Q: The target is UDP-2,4-diacetamido-2,4,6-trideoxy-beta-L-altropyranose hydrolase from Arcobacteraceae, and the binder is a nanobody. Residues are numbered sequentially along each chain as shown, not by an antibody scheme.
Target sequence: MKKILFRCDSSSTIGLGHVKRCLVLAKRLEEQNKDLHIAFSTLDLKGNINQEILKNGFVIYFLKDTNVNFLNDILKKQGIDFLIIDSYDIDDVFEKNIK
Starting nanobody: QVQLVESGGGLVQAGGSLRLSCAASESNPDIGSMGWFRQAPGPEREFVATISFSNGNTYYRNSVKGRFTISRDNAKNTVYLQMNNMKPEDTAVYYCAAWDSRGLFILDYADYWGQGTQVTVSS

Folding the sequences together gives this model.
Amino acid sequence: MKKILFRCDSSSTIGLGHVKRCLVLAKRLEEQNKDLHIAFSTLDLKGNINQEILKNGFVIYFLKDTNVNFLNDILKKQGIDFLIIDSYDIDDVFEKNIK
Amino acid sequence: QVQLVESGGGLVQAGGSLRLSCAASESNPDIGSMGWFRQAPGPEREFVATISFSNGNTYYRNSVKGRFTISRDNAKNTVYLQMNNMKPEDTAVYYCAAWDSRGLFILDYADYWGQGTQVTVSS
């Protein structure tokens, strides 16, 4: 079983597009491969749509802040195989790997 | 040491309501969130609802959203789960859960657990 982590945020200031795009991709991946574990790593911000992530059956690993150490801890402890990033606050290298 | 004490479990008719309470035995400034999990007969414990102490944000398992409401008493480290329009599939042992504010907030498990309270919904 492959473990995929989506890193994206939503809020009244960031907007909803990052999470919405990631949900579309996650649903498509889930439809194409039944042997996936898909999770989302998000900040718990005001005006978010994180409840939509739960509505679609995906788990959330909340981040305390944007310190990369929190994300790295999740990657290691949860045994994540693939990281997909959609965020303005994340290194361009990660965005290029997704696109 | 944090102890979580649940109350309010019991038997209720389908369509009825029940209110669970959970209190931390001592105020612990390191508790960042509290919530509820449940376990029906079987090996898996499932997330039900959470509330953040820092911003008040709530999250619900999809099957209970719109029927269950989690809330907190700001003057006490107490959370409540109001369960309305209950269904037989809500029958389970309900566990109060808490997350340390310094650790990860992961909806797959919690840092602290109560002993559980039985909720049974008759048809």
Structures and verdicts alike come from a structure prediction model's view of the interface, not from a laboratory measurement. The first candidate makes two changes in CDR2, N57->K and Y59->H. How does it fare?

A: It scores below the starting design, which stays the working design. In the starting model, binder N57 hydrogen-bonds to target D44 and rests against it. Binder Y59 hydrogen-bonds to D44, N48 and N50 while its ring covers D44, N50, L54 and F62. With K57 and H59 the model no longer places the interface confidently, so there are no new contacts to read. Histidine's smaller, more polar ring probably covers L54 and F62 less well, but the pair cannot be separated.

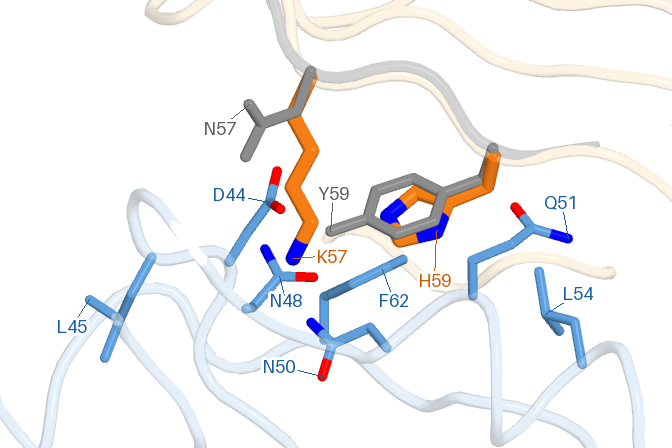
Y59->H and N57->K laid onto the earlier pose, with the old side chains gray, the new ones orange and target residues including D44, N50, L54 and F62 blue. In every panel, a dashed line is a polar contact in that particular model; the text follows the consensus of the predictions, so the two can differ.

Q: The next candidate puts Y59->R in CDR2 together with S101->Y in CDR3. What happens?

A: The modelled interface deteriorates, and neither change is kept. Y59 again gives up its hydrogen bonds to D44, N48 and N50 and its cover over L54 and F62. S101 starts with a hydrogen bond from its own backbone to target K64. No reliable arrangement emerges for either new residue. Arginine's charge could suit D44, but it has no aromatic ring to lay over the greasy L54 and F62, which may be part of the problem.

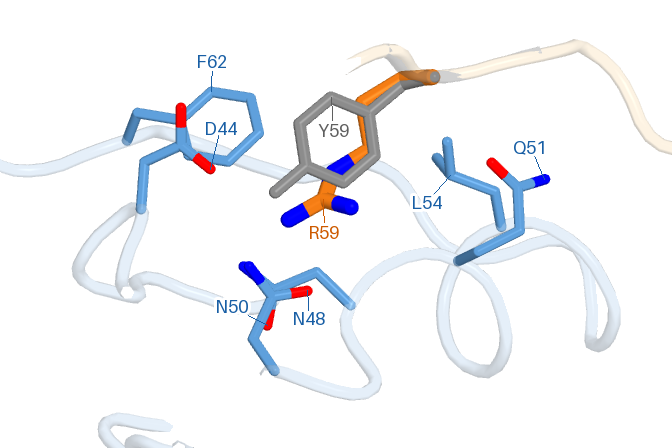
Y59->R laid onto the earlier pose, near target D44, N48, N50, Q51, L54 and F62.

Q: Now Y59->N, with R102->W in CDR3?

A: This pair is predicted to be deleterious, so the working design is unchanged. R102 has only a marginal contact with target K64, whereas Y59 is among the best-connected residues in the interface. The model gives no trustworthy position for N59 or W102. Asparagine can still form hydrogen bonds, but it is probably too small to replace tyrosine's contact with L54 and F62.

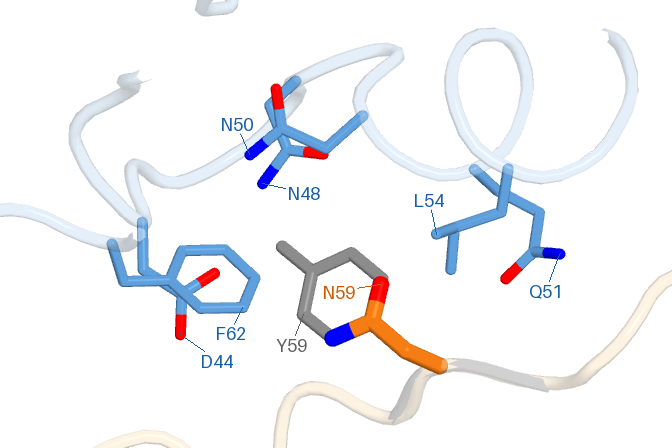
Y59->N laid onto the earlier pose, near target D44, N48, N50, Q51, L54 and F62.

Q: A candidate that leaves Y59 alone: N55->D in CDR2 and F105->H in CDR3?

A: It too scores below the working design and is dropped. The N55 side chain hydrogen-bonds to the backbone of target D44. F105 lies against target F62, on a strand, and pairs with it backbone to backbone. Neither set of contacts can be confirmed once the changes are made. Aspartate brings a negative charge close to the acidic D44, and histidine is more polar than the phenylalanine it replaces; either could contribute.

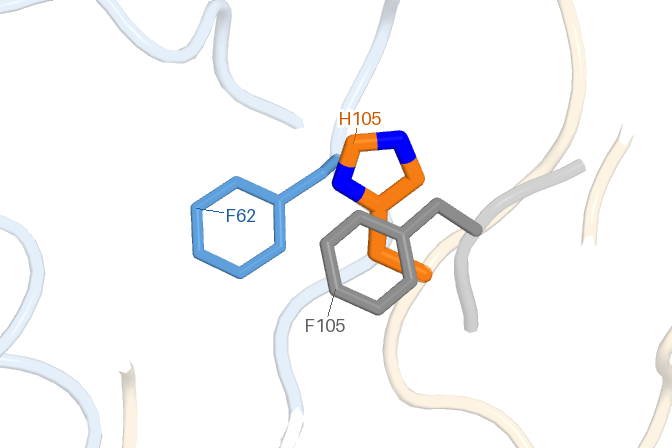
F105->H beside target F62.

Q: What about Y59->W in CDR2 with I106->V in CDR3?

A: The prediction is again unfavorable, and the working design stands. Tryptophan keeps an aromatic surface at 59 but lacks tyrosine's hydroxyl and is bulkier. I106 packs against target Y61, and valine offers slightly less surface there. The model settles on no clear placement for either. One inference is that aromatic bulk alone does not meet the needs of position 59, though the valine may share the blame.

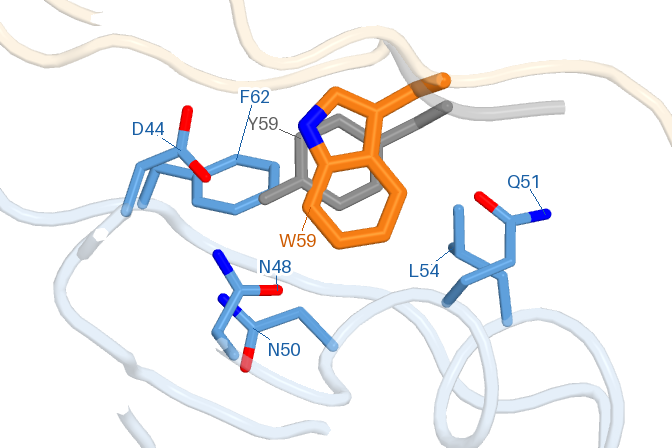
Y59->W near target D44, N48, N50, Q51, L54 and F62.

Q: Next, two changes in CDR3: L104->F and I106->R?

A: The modelled interface improves, and both changes are carried forward. L104 had rested on target I74, in a helix; F104 instead covers D44, F62 and K64. I106 gives up its packing on Y61, and R106 makes only a glancing contact with Q78. Elsewhere, the N57 side chain gains a hydrogen bond to the backbone of L45, while F105 loses its backbone pairing with F62 and D108 its contact with V59. The larger aromatic surface at 104 is a plausible source of the gain, but the two changes came together.

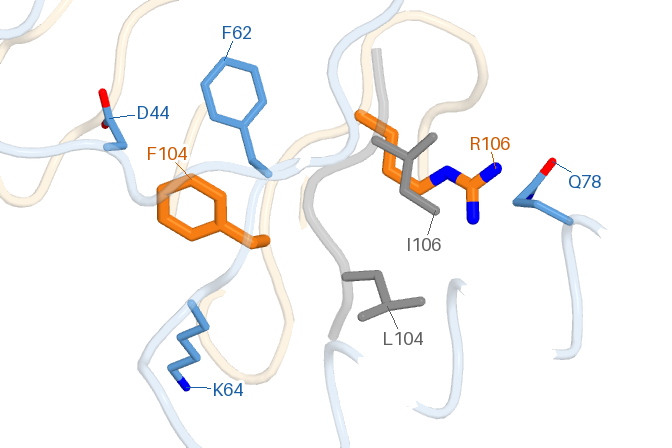
L104->F and I106->R, with the old binder laid onto the new pose, near target D44, F62, K64 and Q78.

Q: On that new working design, S52->R and N57->Q, both in CDR2?

A: This candidate scores far below it, so S52 and N57 remain. S52 has only a light contact with D44. N57 does more: it bonds to D44, packs against it and reaches the backbone of L45. The model cannot place R52 or Q57 with confidence. Glutamine has the same chemical group as asparagine on a longer side chain, so length may matter at 57, though the much larger arginine at 52 is an equally possible cause.

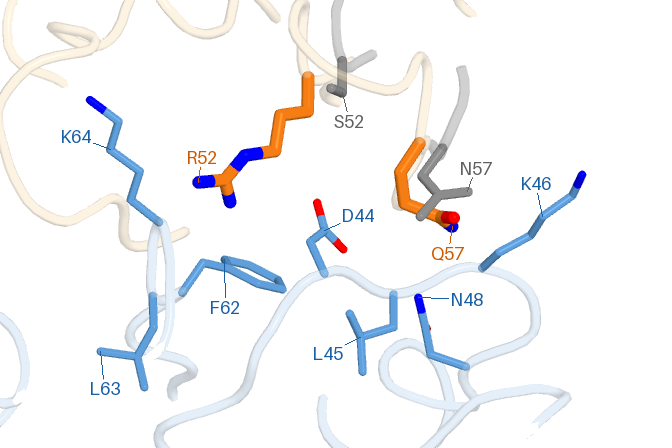
N57->Q and S52->R near target D44, L45, K46, N48, F62, L63 and K64.

Q: Y59->E together with F105->Y?

A: Strongly deleterious, by the model's reckoning, and not kept. Y59 still holds its bonds to D44, N48 and N50 and its cover over L54 and F62 in the working design, while F105 packs on D44 and F62. Neither replacement receives a dependable pose. Glutamate loses the aromatic ring and sets a negative charge near acidic D44, a likely mismatch. The result says little about tyrosine at 105 by itself.

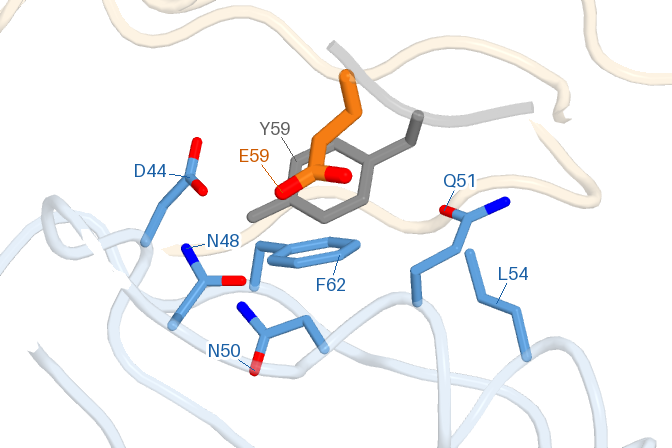
Y59->E near target D44, N48, N50, Q51, L54 and F62.

Q: Two tyrosines in CDR3, then: G103->Y and L107->Y?

A: The modelled interface deteriorates sharply, and the working design is retained. G103 only grazes target K64, but L107 packs against L54 and F62. With both tyrosines in place, the contacts cannot be assigned with any certainty. Tyrosine is larger and more polar than leucine, which may suit the greasy site beneath 107 poorly. What the change at 103 contributes is unknown.

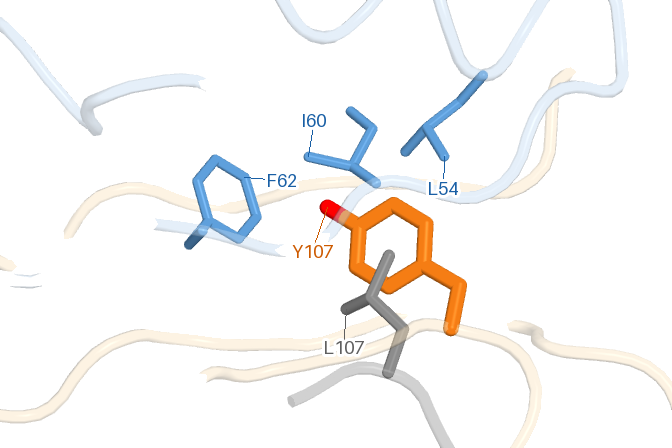
L107->Y near target L54, I60 and F62.

Q: Histidine at two aromatic positions: Y59->H and F104->H?

A: That scores far below the working design, so both aromatics stay. Y59 has its network around D44, N48 and N50, and F104 covers D44, F62 and K64. No convincing pose is found for the two histidines. Both are smaller and more polar than the residues they replace, so lost greasy cover is a reasonable inference, without showing which position costs more.

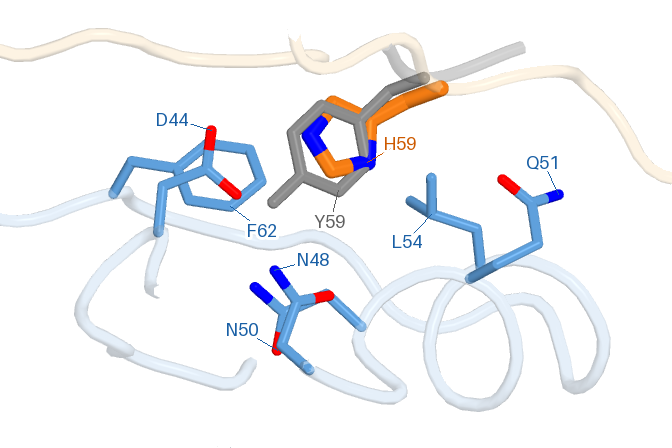
Y59->H near target D44, N48, N50, Q51, L54 and F62.

Q: Back to CDR2 alone, with N55->H and N57->R?

A: Predicted to be heavily deleterious; neither is adopted. In the working design N55 hydrogen-bonds to D44 and to its backbone, while N57 bonds to D44 and to the backbone of L45. The replacements have no contacts that can be read reliably. Arginine's charge should be compatible with D44, so its greater size is the likelier difficulty at 57, but this pair does not isolate it from the histidine.

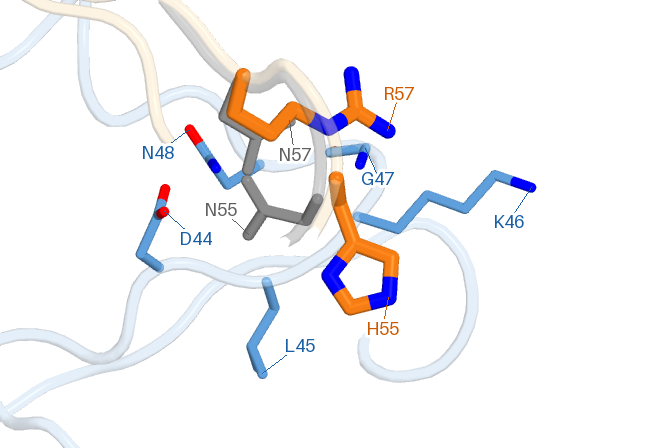
N57->R and N55->H laid onto the earlier pose, near target D44, L45, K46, G47 and N48.

Q: Y59->I with L107->T?

A: The score falls far below the working design, which carries on unchanged. Isoleucine is greasy but cannot make side-chain hydrogen bonds like those Y59 shares with D44, N48 and N50. Threonine is smaller and more polar than L107, which packs on L54 and F62. The model is unsure where either new residue goes. Each change plausibly removes something useful, and their separate costs are unknown.

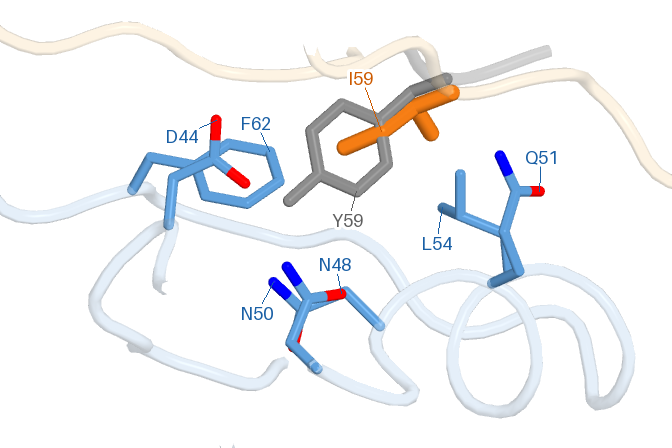
Y59->I near target D44, N48, N50, Q51, L54 and F62.

Q: And neighboring CDR2 residues, T58->S and Y59->V?

A: Another large predicted loss, and the candidate is set aside. T58 makes only slight contact with target Q51, and serine is a close relative. Y59->V is the more drastic swap, removing both the ring and the hydroxyl. No confident interface remains to compare. The valine is therefore the likelier cause, though that is an inference from a paired result.

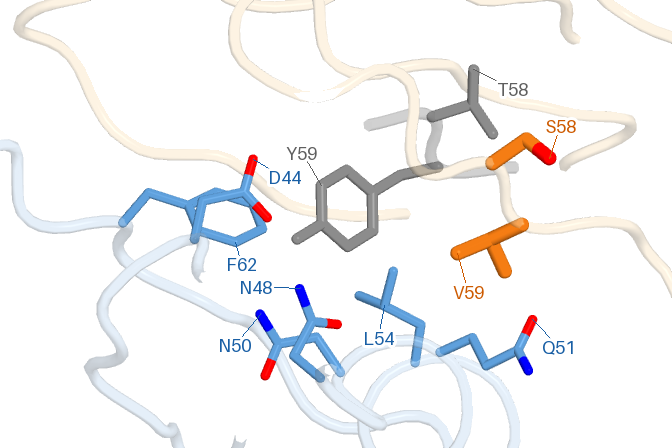
Y59->V and T58->S near target D44, N48, N50, Q51, L54 and F62.

Q: S33->A in CDR1 with F105->Y in CDR3?

A: This scores far above the working design, and both changes are carried forward. Position 33 has no lasting contact with the target before or after. Y105 packs on F62 and pairs with it backbone to backbone, a pairing F105 lacked in the previous working design. Y59 also gains contact with Q51, G103 pairs with the K64 backbone, and F104 reaches Y61. In exchange, F104 leaves F62, N55 loses its bond to D44 but keeps the one to D44's backbone, and R102's backbone bond to K64 disappears. The restored strand pairing may help, but the contacts do not fully account for so large a gain.

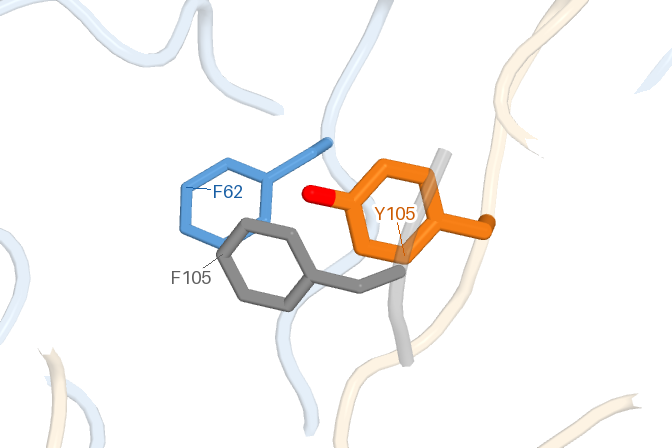
F105->Y beside target F62, with the old binder laid onto the new pose.

Q: With A33 and Y105 now in place, N57->D and Y59->F?

A: Far worse, according to the model, so N57 and Y59 are kept. Phenylalanine preserves the ring at 59 but lacks the hydroxyl, in a spot where tyrosine bonds to D44, N48 and N50. Aspartate at 57 puts a negative charge against acidic D44. The new contacts cannot be resolved. Lost hydrogen bonding and charge repulsion are both sensible explanations, and the pair leaves them entangled.

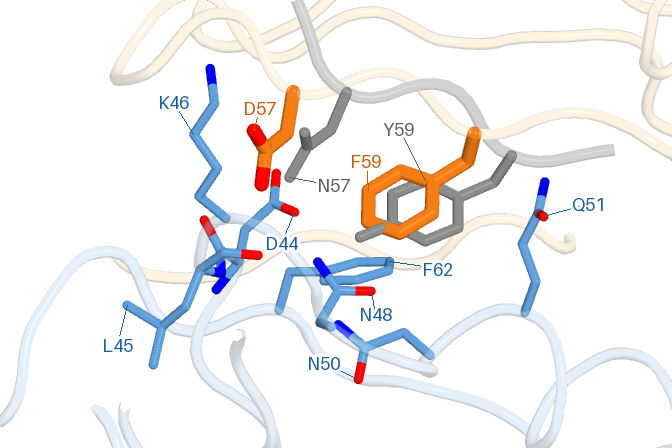
Y59->F and N57->D near target D44, L45, K46, N48, N50, Q51 and F62.

Q: Two reductions in CDR3: S101->G and F104->A?

A: The modelled interface deteriorates greatly, and neither is kept. This time the pose is readable. Position 101 barely meets K64 with either residue. F104 packs on Y61, L63, D73, I74 and K77, whereas A104 keeps only L63 and I74. The small alanine surface is the most visible reason for the loss, though the glycine cannot be ruled out.

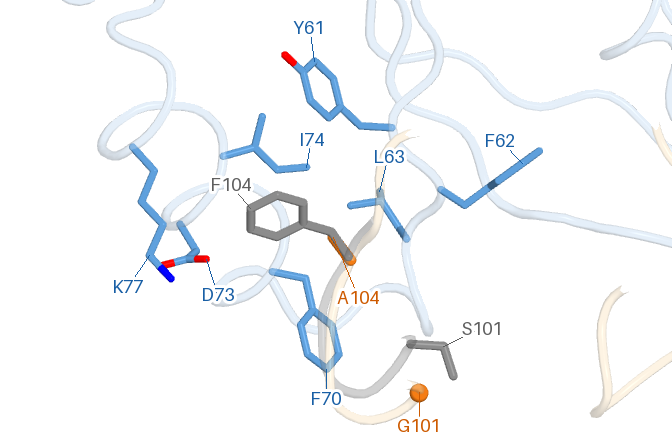
F104->A and S101->G near target Y61, F62, L63, F70, D73, I74 and K77.

Q: Y105->F, reversing an earlier change, with D108->S?

A: It scores far below the working design, so Y105 and D108 remain. F105 keeps both the packing on F62 and the backbone pairing. S108 loses D108's contact with V59, F104 loses K77, and L107 no longer pairs with the backbone of I60. R106 even gains a hydrogen bond to Y61. The lost pairing at I60 may matter, but the contacts at 105 itself do not show why phenylalanine should be worse.

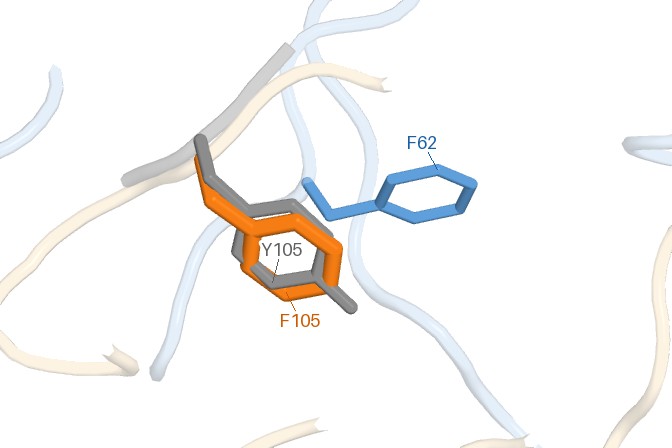
Y105->F beside target F62.

Q: N55->H in CDR2 again, now with G103->R in CDR3?

A: The modelled interface improves, and both changes join the working design. H55 trades its bond to the D44 backbone for packing on L45 and K46. R103 keeps the backbone pairing with K64, packs on F70 and forms a salt bridge with D73. S52 gains a hydrogen bond to D44, and N62 one to the backbone of K55; F104 loses K77 and D108 loses V59. Opposite charges at 103 and D73 offer a natural explanation, although H55 may contribute too.

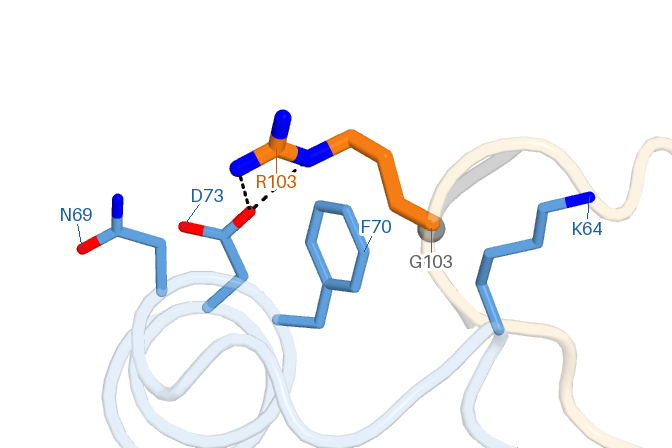
G103->R near target K64, N69, F70 and D73.

Q: Which sequence is the overall best?

A: It is this last working design, predicted to be far better than the start, with S33->A, N55->H, G103->R, L104->F, F105->Y and I106->R.
Best design: QVQLVESGGGLVQAGGSLRLSCAASESNPDIGAMGWFRQAPGPEREFVATISFSHGNTYYRNSVKGRFTISRDNAKNTVYLQMNNMKPEDTAVYYCAAWDSRRFYRLDYADYWGQGTQVTVSS

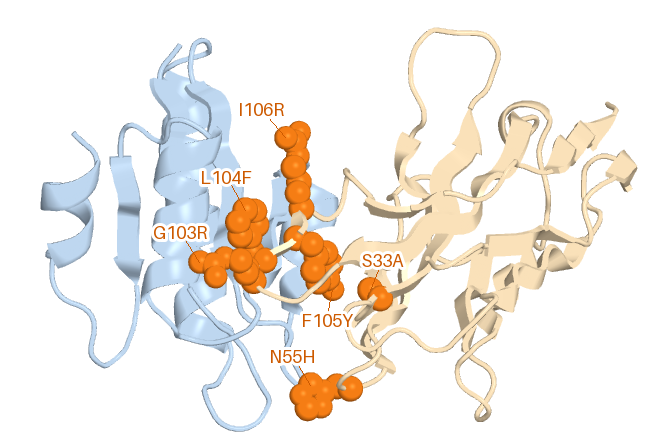
The whole complex, with the target pale blue, the binder pale orange and the side chains that differ from the start as orange spheres.

Q: What, then, does this target want from a binder?

A: The predictions favor a polar CDR2 around the D44 loop and a largely greasy CDR3 along the strand from V59 to L63. Tyrosine at 59 is the clearest preference: it combines hydrogen bonds to D44, N48 and N50 with cover over L54 and F62. Charged, small, aliphatic and other aromatic replacements all score lower, though always beside a second change. At 57, asparagine is favored over longer side chains and over aspartate, with the same caveat. Position 55 is more flexible, since histidine appears in both a losing and a winning pair.

In CDR3, a large aromatic is favored at 104, where alanine leaves much less contact. Tyrosine looks best at 105, for reasons the contacts do not settle, and leucine at 107 suits L54 and F62 better than the tyrosine or threonine tried. Arginine at 103 can engage acidic D73 and neighboring F70, while arginine at 106 is accepted with modest contact.

What to avoid is added negative charge near D44, loss of the ring or hydroxyl at 59, and shrinking the aromatic at 104. Because every candidate carries two changes, these remain predicted preferences, best tested one change at a time.